Student: Our target is a bacterial STAS domain-containing protein: MTIKDDNYSIDYDAATATVYLRGVLRLNPEEYVPIVQLLEQVITLEPPLLTINLRELDFLNSSGFTTLARFVTKVNTKKTIQLQMQASSQNPWHQKSLNNFKRLMPQLQLEFI

The starting binder is an antibody Fv, numbered sequentially along each chain: VH: EVQLVQSGAEVKKPGSSVKVSCKASGYTFGRYVISWVRQAPGQGLEWMGVILSFFDMTNYAQKFQGRVTITADESTSTAYMELSSLRSEDTAVYYCARLSLDHDFVIDYWGQGTLVTVSS VL: NFMLTQPHSVSESPGKTVTISCTRSSGSIGYLFIQWYQQRPGSAPTTVIYENNKRPSGVPDRFSGSIDSSSNSASLTISGLKTEDEADYYCQSWSYGTNSLVFGGGTKLTVL

Backbone model:
């Protein structure tokens, strides 16, 4: 499952159960719908460990944060999926903002690499 | 059991401000989104704004920008909506509402409503 | 941003079926998740449909929701109408672009 654009990409690698978000996610409302649908499909697969790799995500607007918040909340409610989030240790907004997802899912494994 | 309990009815003069509280119970307050919605007599539902306290984010309807302030106190599980420079057309029932992020921002619980009357 | 437009009122007899429409002004309805609320006089609204066609626990299966791409609209259908169904009904969706709730104007259902 892949969404590609000149400025961003979203990929699901089934072999590693990993979703990659890359580039600049500064989308209007219509453009987030396919991303929401991709994330829904991944949740339906119920991988016992699911990784969200944000290490190459340079920018995420407020709508993008809301989309990820929705996703993390759905995973937490599911109870069957252990969620790991991989972020960049070199990106200041990753360190500042991504810890807030632990308020939505306390068991979230967040790594800064 | 999830409950949203709002402060009591208020009567205000034009030009003043009102602050309505919404005490939440039965769930982890900081994990959910609170929105404020009002309804003037005989009218439809009107969105005022939202607070996503887990990200320290607020957003307001353009109509209320500059007059509305939505805040939350996680230690007391209470959300607040303050509307300033009141006019007679601000007479309405004000609802706090909890949005379910995992069900596409449906309102799954409503407060009982707070009637604010602005009399000239 | 977009608007959701509903008829001002609809009416139908007990035991019959009514459909309330919710039309998106710009952009495709297929990109939205449509919620429906019932509001009786003097009460806060309650959810009767979420995510286009799902019912919360306790909502009778005579309430159903659907999407029609050709008319760019969502519909709430109530079959086997009962007098207690007389209420105002609102559609709603979330706008990711503006992080806002969008409500329809509301429809008054009269059961005659």
């Amino acid at each position: 499952m892949t969404i590609k654009d000149d400025n961003y990409s979203i990929d699901y690698d089934a072999a590693t159960a990993t979703v990659y978000l890359r580039g600049v996610l500064r989308l209007n409302p219509e453009e987030y719908v396919p991303i929401v649908q991709l994330l829904e499909q991944v949740i339906t697969l119920e991988p016992p460990l699911l990784t969200i790799n944000l290490r190459e995500l340079d920018f995420l607007n407020s709508s993008g944060f809301t989309t990820l918040a929705r996703f993390v909340t759905k995973v937490n409610t599911k109870k069957t999926i252990q969620l790991q989030m991989q972020a960049s240790s070199q990106n200041p907004w990753h360190q500042k903002s991504l810890n807030n997802f632990k308020r939505l899912m306390p068991q979230l494994q967040l790594e800064f690499i | 059991e999830v409950q949203l309990v709002q402060s009591g009815a208020e009567v205000k003069k034009p030009g003043s401000s009102v602050k309505v509280s919404c005490k939440a119970s039965g769930y982890t307050f900081g994990r959910y989104v609170i929105s404020w919605v009002r309804q003037a007599p005989g009218q439809g539902l009107e969105w005022m704004g939202v607070i996503l306290s887990f990200f320290d984010m607020t957003n307001y309807a353009q109509k209320f920008q500059g007059r509305v302030t939505i805040t939350a106190d996680e230690s007391t599980s209470t959300a607040y909506m303050e509307l300033s420079s009141l006019r007679s057309e601000d007479t309405a029932v004000y609802y706090c509402a909890r949005l379910s992020l995992d069900h596409d921002f449906v309102i799954d619980y409503w407060g009982q409503g707070t009637l604010v009357t602005v009399s000239s | 941003n977009f608007m959701l437009t509903q008829p001002h009122s609809v009416s139908e007899s007990p035991g019959k079926t009514v459909t309330i429409s919710c039309t998106r002004s710009s952009g495709s309805i297929g990109y939205l998740f449509i919620q429906w609320y019932q509001q009786r006089p003097g009460s806060a609204p309650t959810t009767v449909i979420y995510e286009n066609n799902k019912r919360p626990s306790g909502v009778p299966d005579r309430f159903s929701g659907s999407i029609d791409s050709s008319s760019n609209s969502a519909s709430l259908t109530i079959s086997g109408l009962k007098t207690e169904d007389e209420a105002d009904y609102y559609c709603q969706s979330w706008s990711y672009g503006t992080n806002s709730l969008v409500f329809g104007g509301g429809t008054k259902l009269t059961v005659l």

How does it sit?

Tutor: It lies across the target's helices. Heavy-chain Phe54 and Phe55 cover a patch including target Phe65, Ala69, Phe101 and Leu104. Heavy-chain Phe105 and light-chain Trp94 and Asn99 gather around target Thr66, while salt bridges reach target Glu30, Arg70 and Arg103. These structures, and all changes in binding, are predictions rather than measurements.

Student: What happens with heavy-chain F105M plus light-chain Y96F?

Tutor: Predicted affinity is lower. Originally, Phe105 rests on target Thr66, while Tyr96 touches target Pro29 and makes a backbone hydrogen bond to target Ser63. The candidate gives up a ring and a hydroxyl, but it has no reliable pose to show which matters.

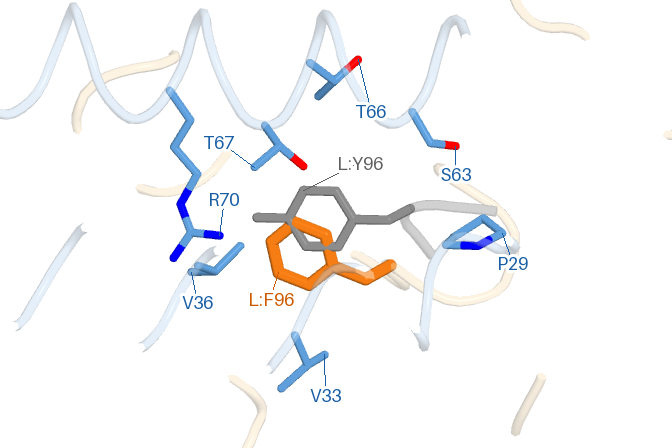
Light-chain Y96F near target Pro29, Ser63 and Arg70, with the old side chain gray, the new one orange and target residues blue. In every panel, a dashed line is a polar contact in that particular model; the text counts only contacts that most of the models share.

Student: And heavy-chain S53D with F105T?

Tutor: This pair is predicted to impair binding. Ser53 only grazes target Arg103, and threonine offers target Thr66 less surface than Phe105 does. The candidate cannot be placed confidently, so the cause stays open.

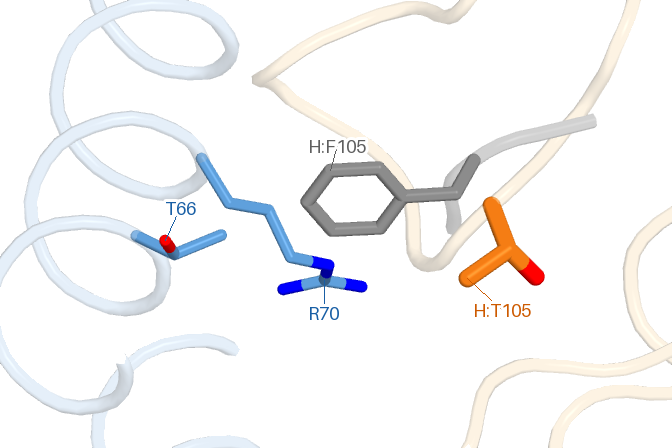
Heavy-chain F105T, laid onto the earlier design's pose, beside target Thr66 and Arg70.

Student: What about heavy-chain L101W alone?

Tutor: The modelled interaction gets weaker. Leu101 fits against target Ala69, Arg70 and Thr73. Tryptophan may be too bulky there, though no dependable pose confirms that.

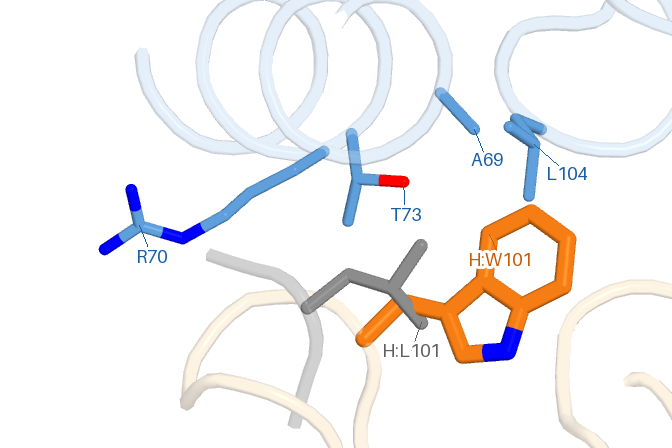
Heavy-chain L101W with target Ala69, Arg70 and Thr73.

Student: How does heavy-chain D102A fare?

Tutor: Predicted affinity increases, making this candidate the incumbent, the design that further replacements build on. Asp102 contacts target Thr73 and hydrogen-bonds to target Lys74 and Thr77, whereas alanine hardly reaches them. However, heavy-chain Asp104 gains a salt bridge to target Lys74, heavy-chain Phe105 meets target Arg70, and light-chain Tyr31 meets target Gln37. A small, neutral residue may let the surrounding loops settle better.

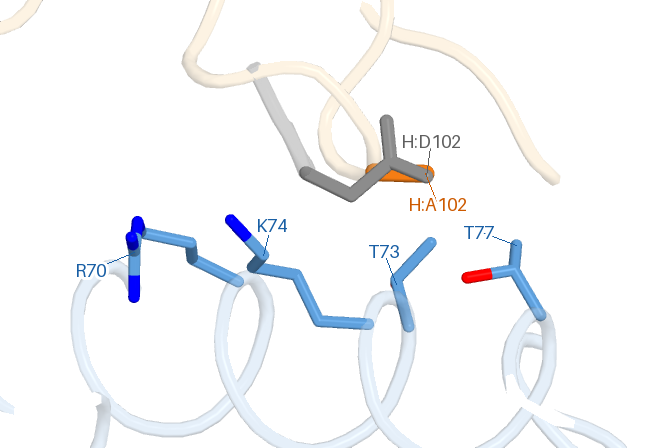
Heavy-chain D102A with target Thr73, Lys74 and Thr77.

Student: Suppose we add heavy-chain R31Y and light-chain W94Y?

Tutor: Predicted affinity is far lower. In the incumbent, Arg31 hydrogen-bonds to the backbone of target Arg103 and touches target Pro106, while Trp94 leans on target Thr66. Disturbing either site could be costly, but the new contacts are too uncertain to read.

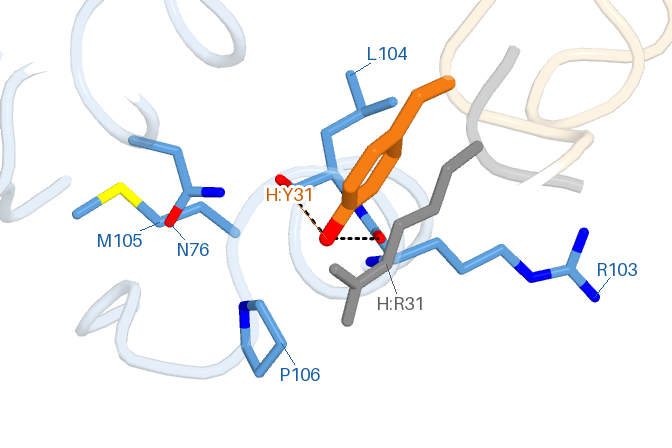
Heavy-chain R31Y near target Arg103, Leu104 and Pro106.

Student: What does heavy-chain A102Y do?

Tutor: It is inferior by the score, so alanine stays. Tyrosine lies against target Lys74 and Thr77, which alanine only skims. Extra contact need not help, and the result fits a preference for a small residue here.

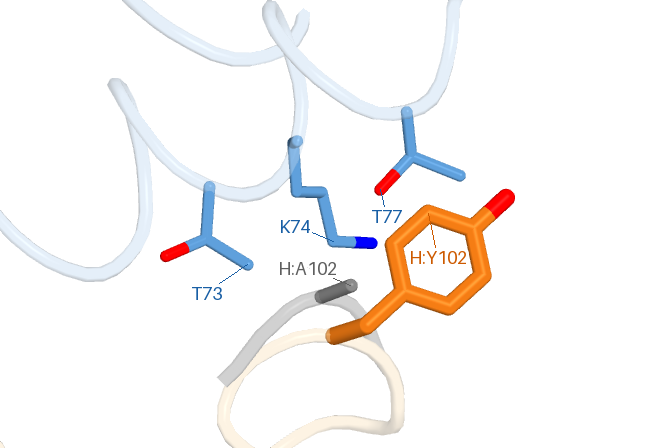
Heavy-chain A102Y beside target Thr73, Lys74 and Thr77.

Student: And heavy-chain M57Q with light-chain Y31S?

Tutor: Predicted affinity decreases. Gln57 hydrogen-bonds to target Ser62, where methionine simply packed. Ser31 keeps target Val33 but loses target Gln37. Nearby, light-chain Asn99 gains a hydrogen bond to target Ser62 and loses packing against target Thr66. Lost packing may outweigh the polar gains, but neither replacement is isolated.

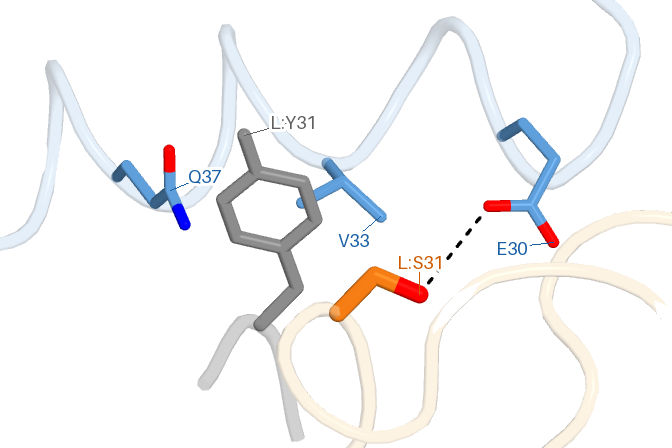
Light-chain Y31S with target Glu30, Val33 and Gln37.

Student: What of heavy-chain S53I with light-chain F33Y?

Tutor: The modelled interaction gets stronger, and both are carried forward. Ile53, like serine, scarcely meets target Arg103. Phe33 sits against target Glu40, whereas Tyr33 merely brushes it and target Arg70. The benefit may be indirect, since backbone hydrogen bonds appear from heavy-chain Phe54 to target Arg103 and from heavy-chain Ala102 to target Lys74.

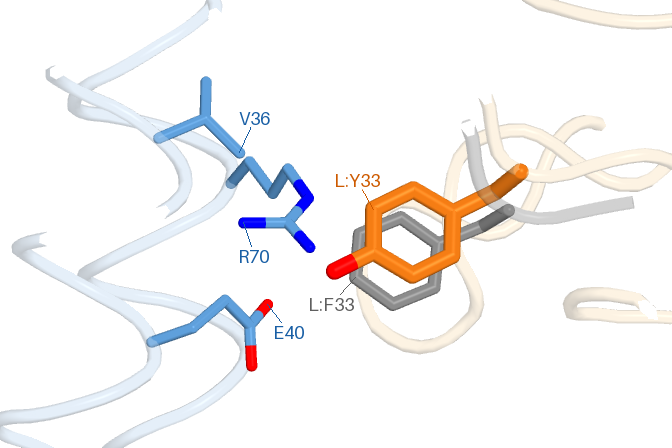
Light-chain F33Y near target Val36, Glu40 and Arg70.

Student: How about heavy-chain G30A and D104N?

Tutor: Predicted affinity is essentially unchanged, and the incumbent stays. Position 30 remains marginal to target Arg103. Asp104 forms a salt bridge with target Arg70 but lies near the similarly charged target Glu40; neutral asparagine hydrogen-bonds to that arginine instead. Reduced repulsion may offset lost attraction, including the bridge from light-chain Arg24 to target Glu30, which also disappears.

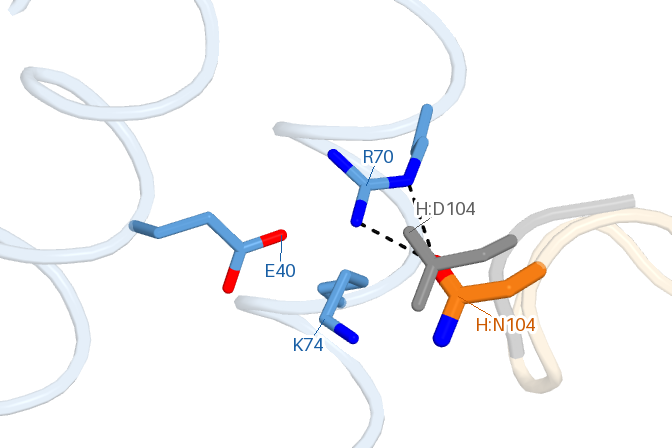
Heavy-chain D104N with target Glu40, Arg70 and Lys74.

Student: What follows from heavy-chain A102L plus light-chain Y96H?

Tutor: Predicted affinity decreases sharply. In the incumbent, Tyr96 nestles against target Tyr32, Val36 and Arg70, and hydrogen-bonds to that arginine. Histidine retains only the backbone bond to target Ser63. Leu102 exchanges alanine's backbone bond to target Lys74 for packing against it and target Thr77. Heavy-chain Phe105 and light-chain Trp94 also leave target Thr66. Either replacement could contribute.

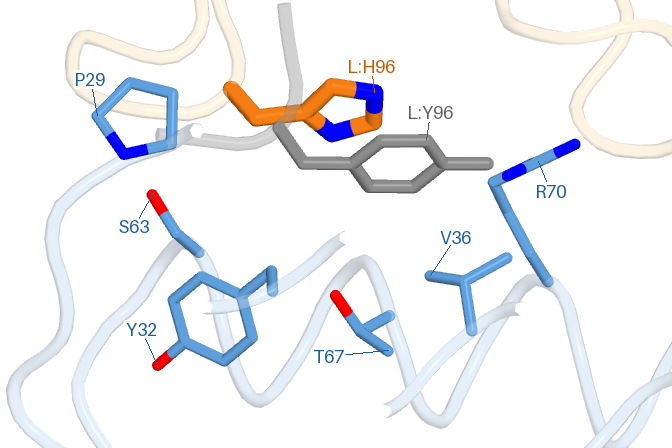
Light-chain Y96H among target Tyr32, Val36, Ser63 and Arg70.

Student: And light-chain N99S by itself?

Tutor: The modelled interaction gets much weaker. Asn99 hydrogen-bonds to target Thr66, while the shorter serine bonds to target Ser63. Heavy-chain Phe55 also loses target Ala69, and heavy-chain Ala102 its bond to target Lys74. This suggests that the particular bond to target Thr66 helps position the whole Fv.

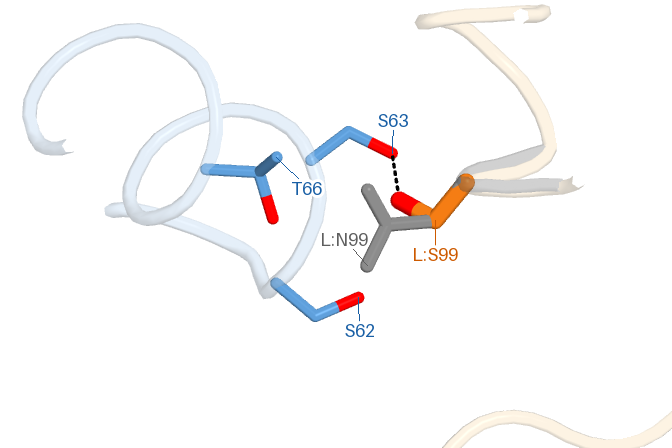
Light-chain N99S beside target Ser62, Ser63 and Thr66.

Student: What about heavy-chain F105Y with light-chain Y33R?

Tutor: That candidate is far inferior by the score. It adds a hydroxyl to the ring resting on target Thr66, and a positive charge where Tyr33 borders target Glu40 and Arg70. Crowding or repulsion is conceivable, but no trustworthy pose emerges.

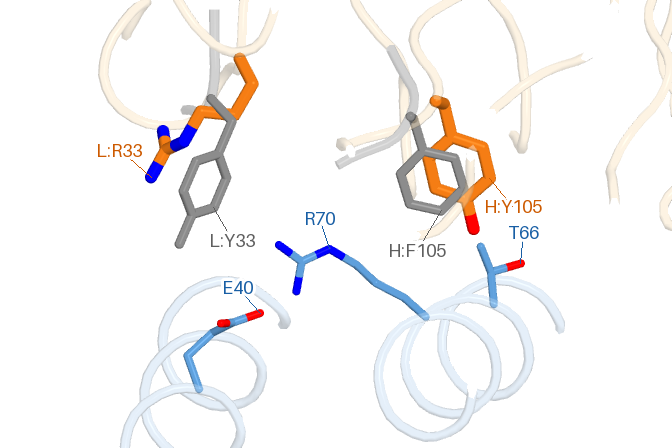
Heavy-chain F105Y and light-chain Y33R with target Glu40, Thr66 and Arg70.

Student: How do light-chain Y31G and T98S compare?

Tutor: Together they are predicted to improve binding, giving a new incumbent. Glycine gives up most of tyrosine's contact with target Val33, and position 98 hardly touches target Ser63 either way. The contacts do not explain this gain.

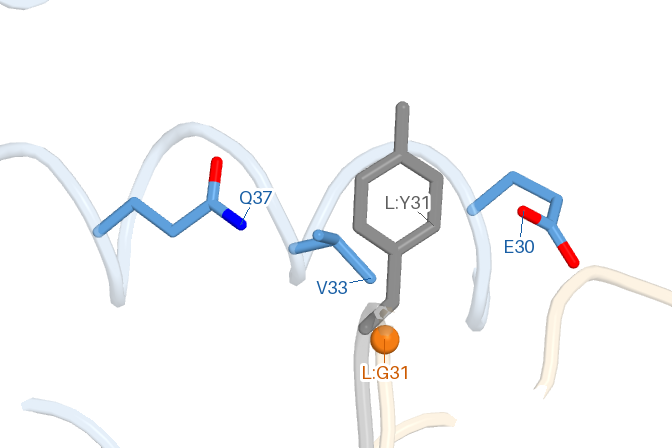
Light-chain Y31G near target Glu30, Val33 and Gln37.

Student: And light-chain Y96W with G97S?

Tutor: Predicted affinity is much lower. Tryptophan keeps tyrosine's packing and adds target Thr66, but loses the hydrogen bond to target Arg70. Ser97 presses against target Pro29, which glycine only grazes. The missing bond or a more constrained loop could be responsible.

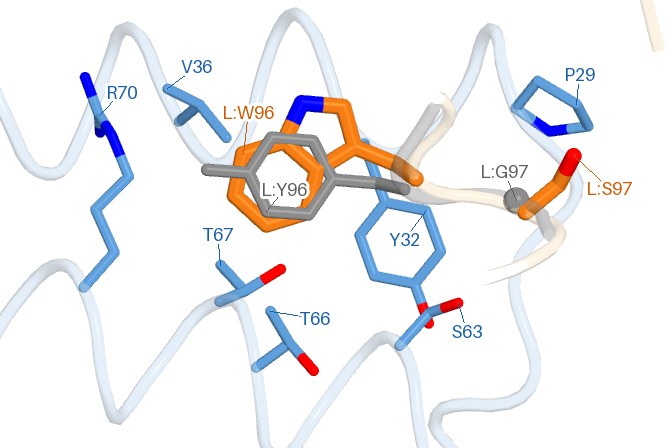
Light-chain Y96W and G97S with target Pro29, Tyr32, Thr66 and Arg70.

Student: What happens with heavy-chain D104F and light-chain N99V?

Tutor: They are predicted to impair binding greatly. Phe104 lies against target Val36, Glu40 and Arg70, sacrificing the salt bridge. Val99 touches target Ser62 instead of hydrogen-bonding to target Thr66. Light-chain Tyr96 also loses target Tyr32 and its bond to target Arg70. Nonpolar contact seems a poor substitute for these polar pairings.

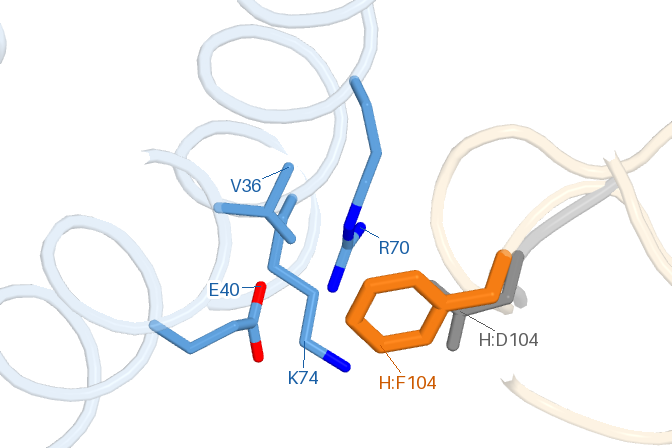
Heavy-chain D104F among target Val36, Glu40 and Arg70.

Student: And light-chain G97I?

Tutor: Predicted affinity decreases steeply. Gly97 barely reaches target Pro29 and Ser63; isoleucine packs against target Asn28 and Pro29 and adds a backbone bond to target Ser63. Those gains do not account for the loss. Perhaps glycine permits a loop shape that side chains hinder, which would also fit the candidate carrying G97S.

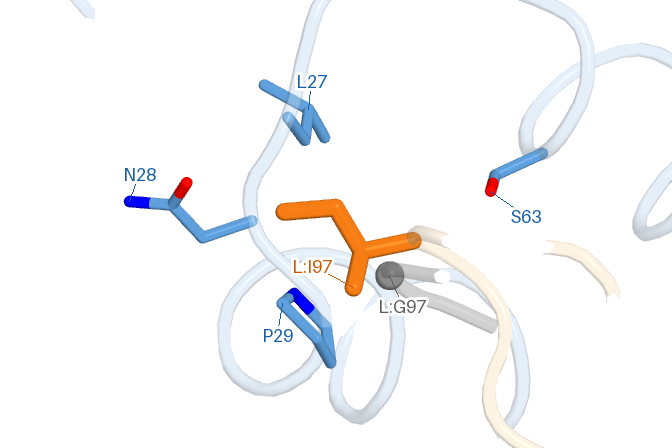
Light-chain G97I beside target Asn28, Pro29 and Ser63.

Student: Which design is best overall?

Tutor: The one carrying heavy-chain S53I and D102A with light-chain Y31G, F33Y and T98S. Its predicted affinity is far higher than the start's, with moderate confidence in the modelled interface.

Its sequence is: VH: EVQLVQSGAEVKKPGSSVKVSCKASGYTFGRYVISWVRQAPGQGLEWMGVILIFFDMTNYAQKFQGRVTITADESTSTAYMELSSLRSEDTAVYYCARLSLAHDFVIDYWGQGTLVTVSS VL: NFMLTQPHSVSESPGKTVTISCTRSSGSIGGLYIQWYQQRPGSAPTTVIYENNKRPSGVPDRFSGSIDSSSNSASLTISGLKTEDEADYYCQSWSYGSNSLVFGGGTKLTVL

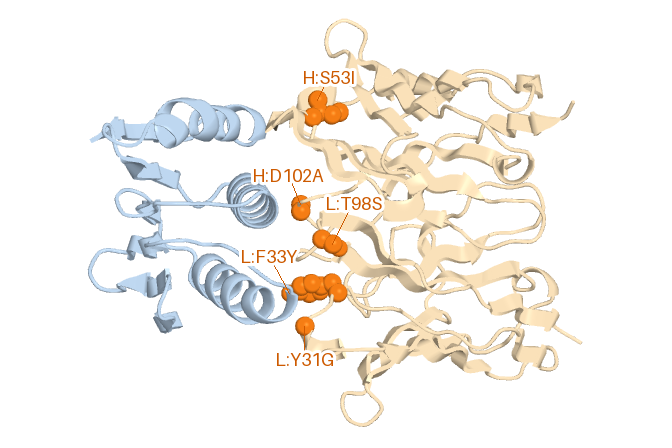
The final complex, with the target pale blue, the binder pale orange and side chains that differ from the start as orange spheres.

Student: So what does this target want from a binder?

Tutor: The predictions favor nonpolar packing framed by specific polar bonds. On the heavy chain, that means aromatic Phe54 and Phe55 over the patch around target Ala69, Leu101 against target Arg70 and Thr73, and Arg31 and Glu74 at target Arg103. Target Thr66 takes the rings of heavy-chain Phe105 and light-chain Trp94, plus a hydrogen bond from light-chain Asn99. Target Arg70 takes light-chain Tyr96 and aspartate, or perhaps asparagine, at heavy-chain 104. Among these binder residues, only Leu101 and Asn99 are supported by single replacements; the rest depend on paired replacements or contacts alone.

The predictions also favor staying small, with alanine at heavy-chain 102 and glycine at light-chain 97. They disfavor extra bulk at those positions or at heavy-chain 101, and giving up the polar bonds to target Thr66 and Arg70 merely to touch more surface.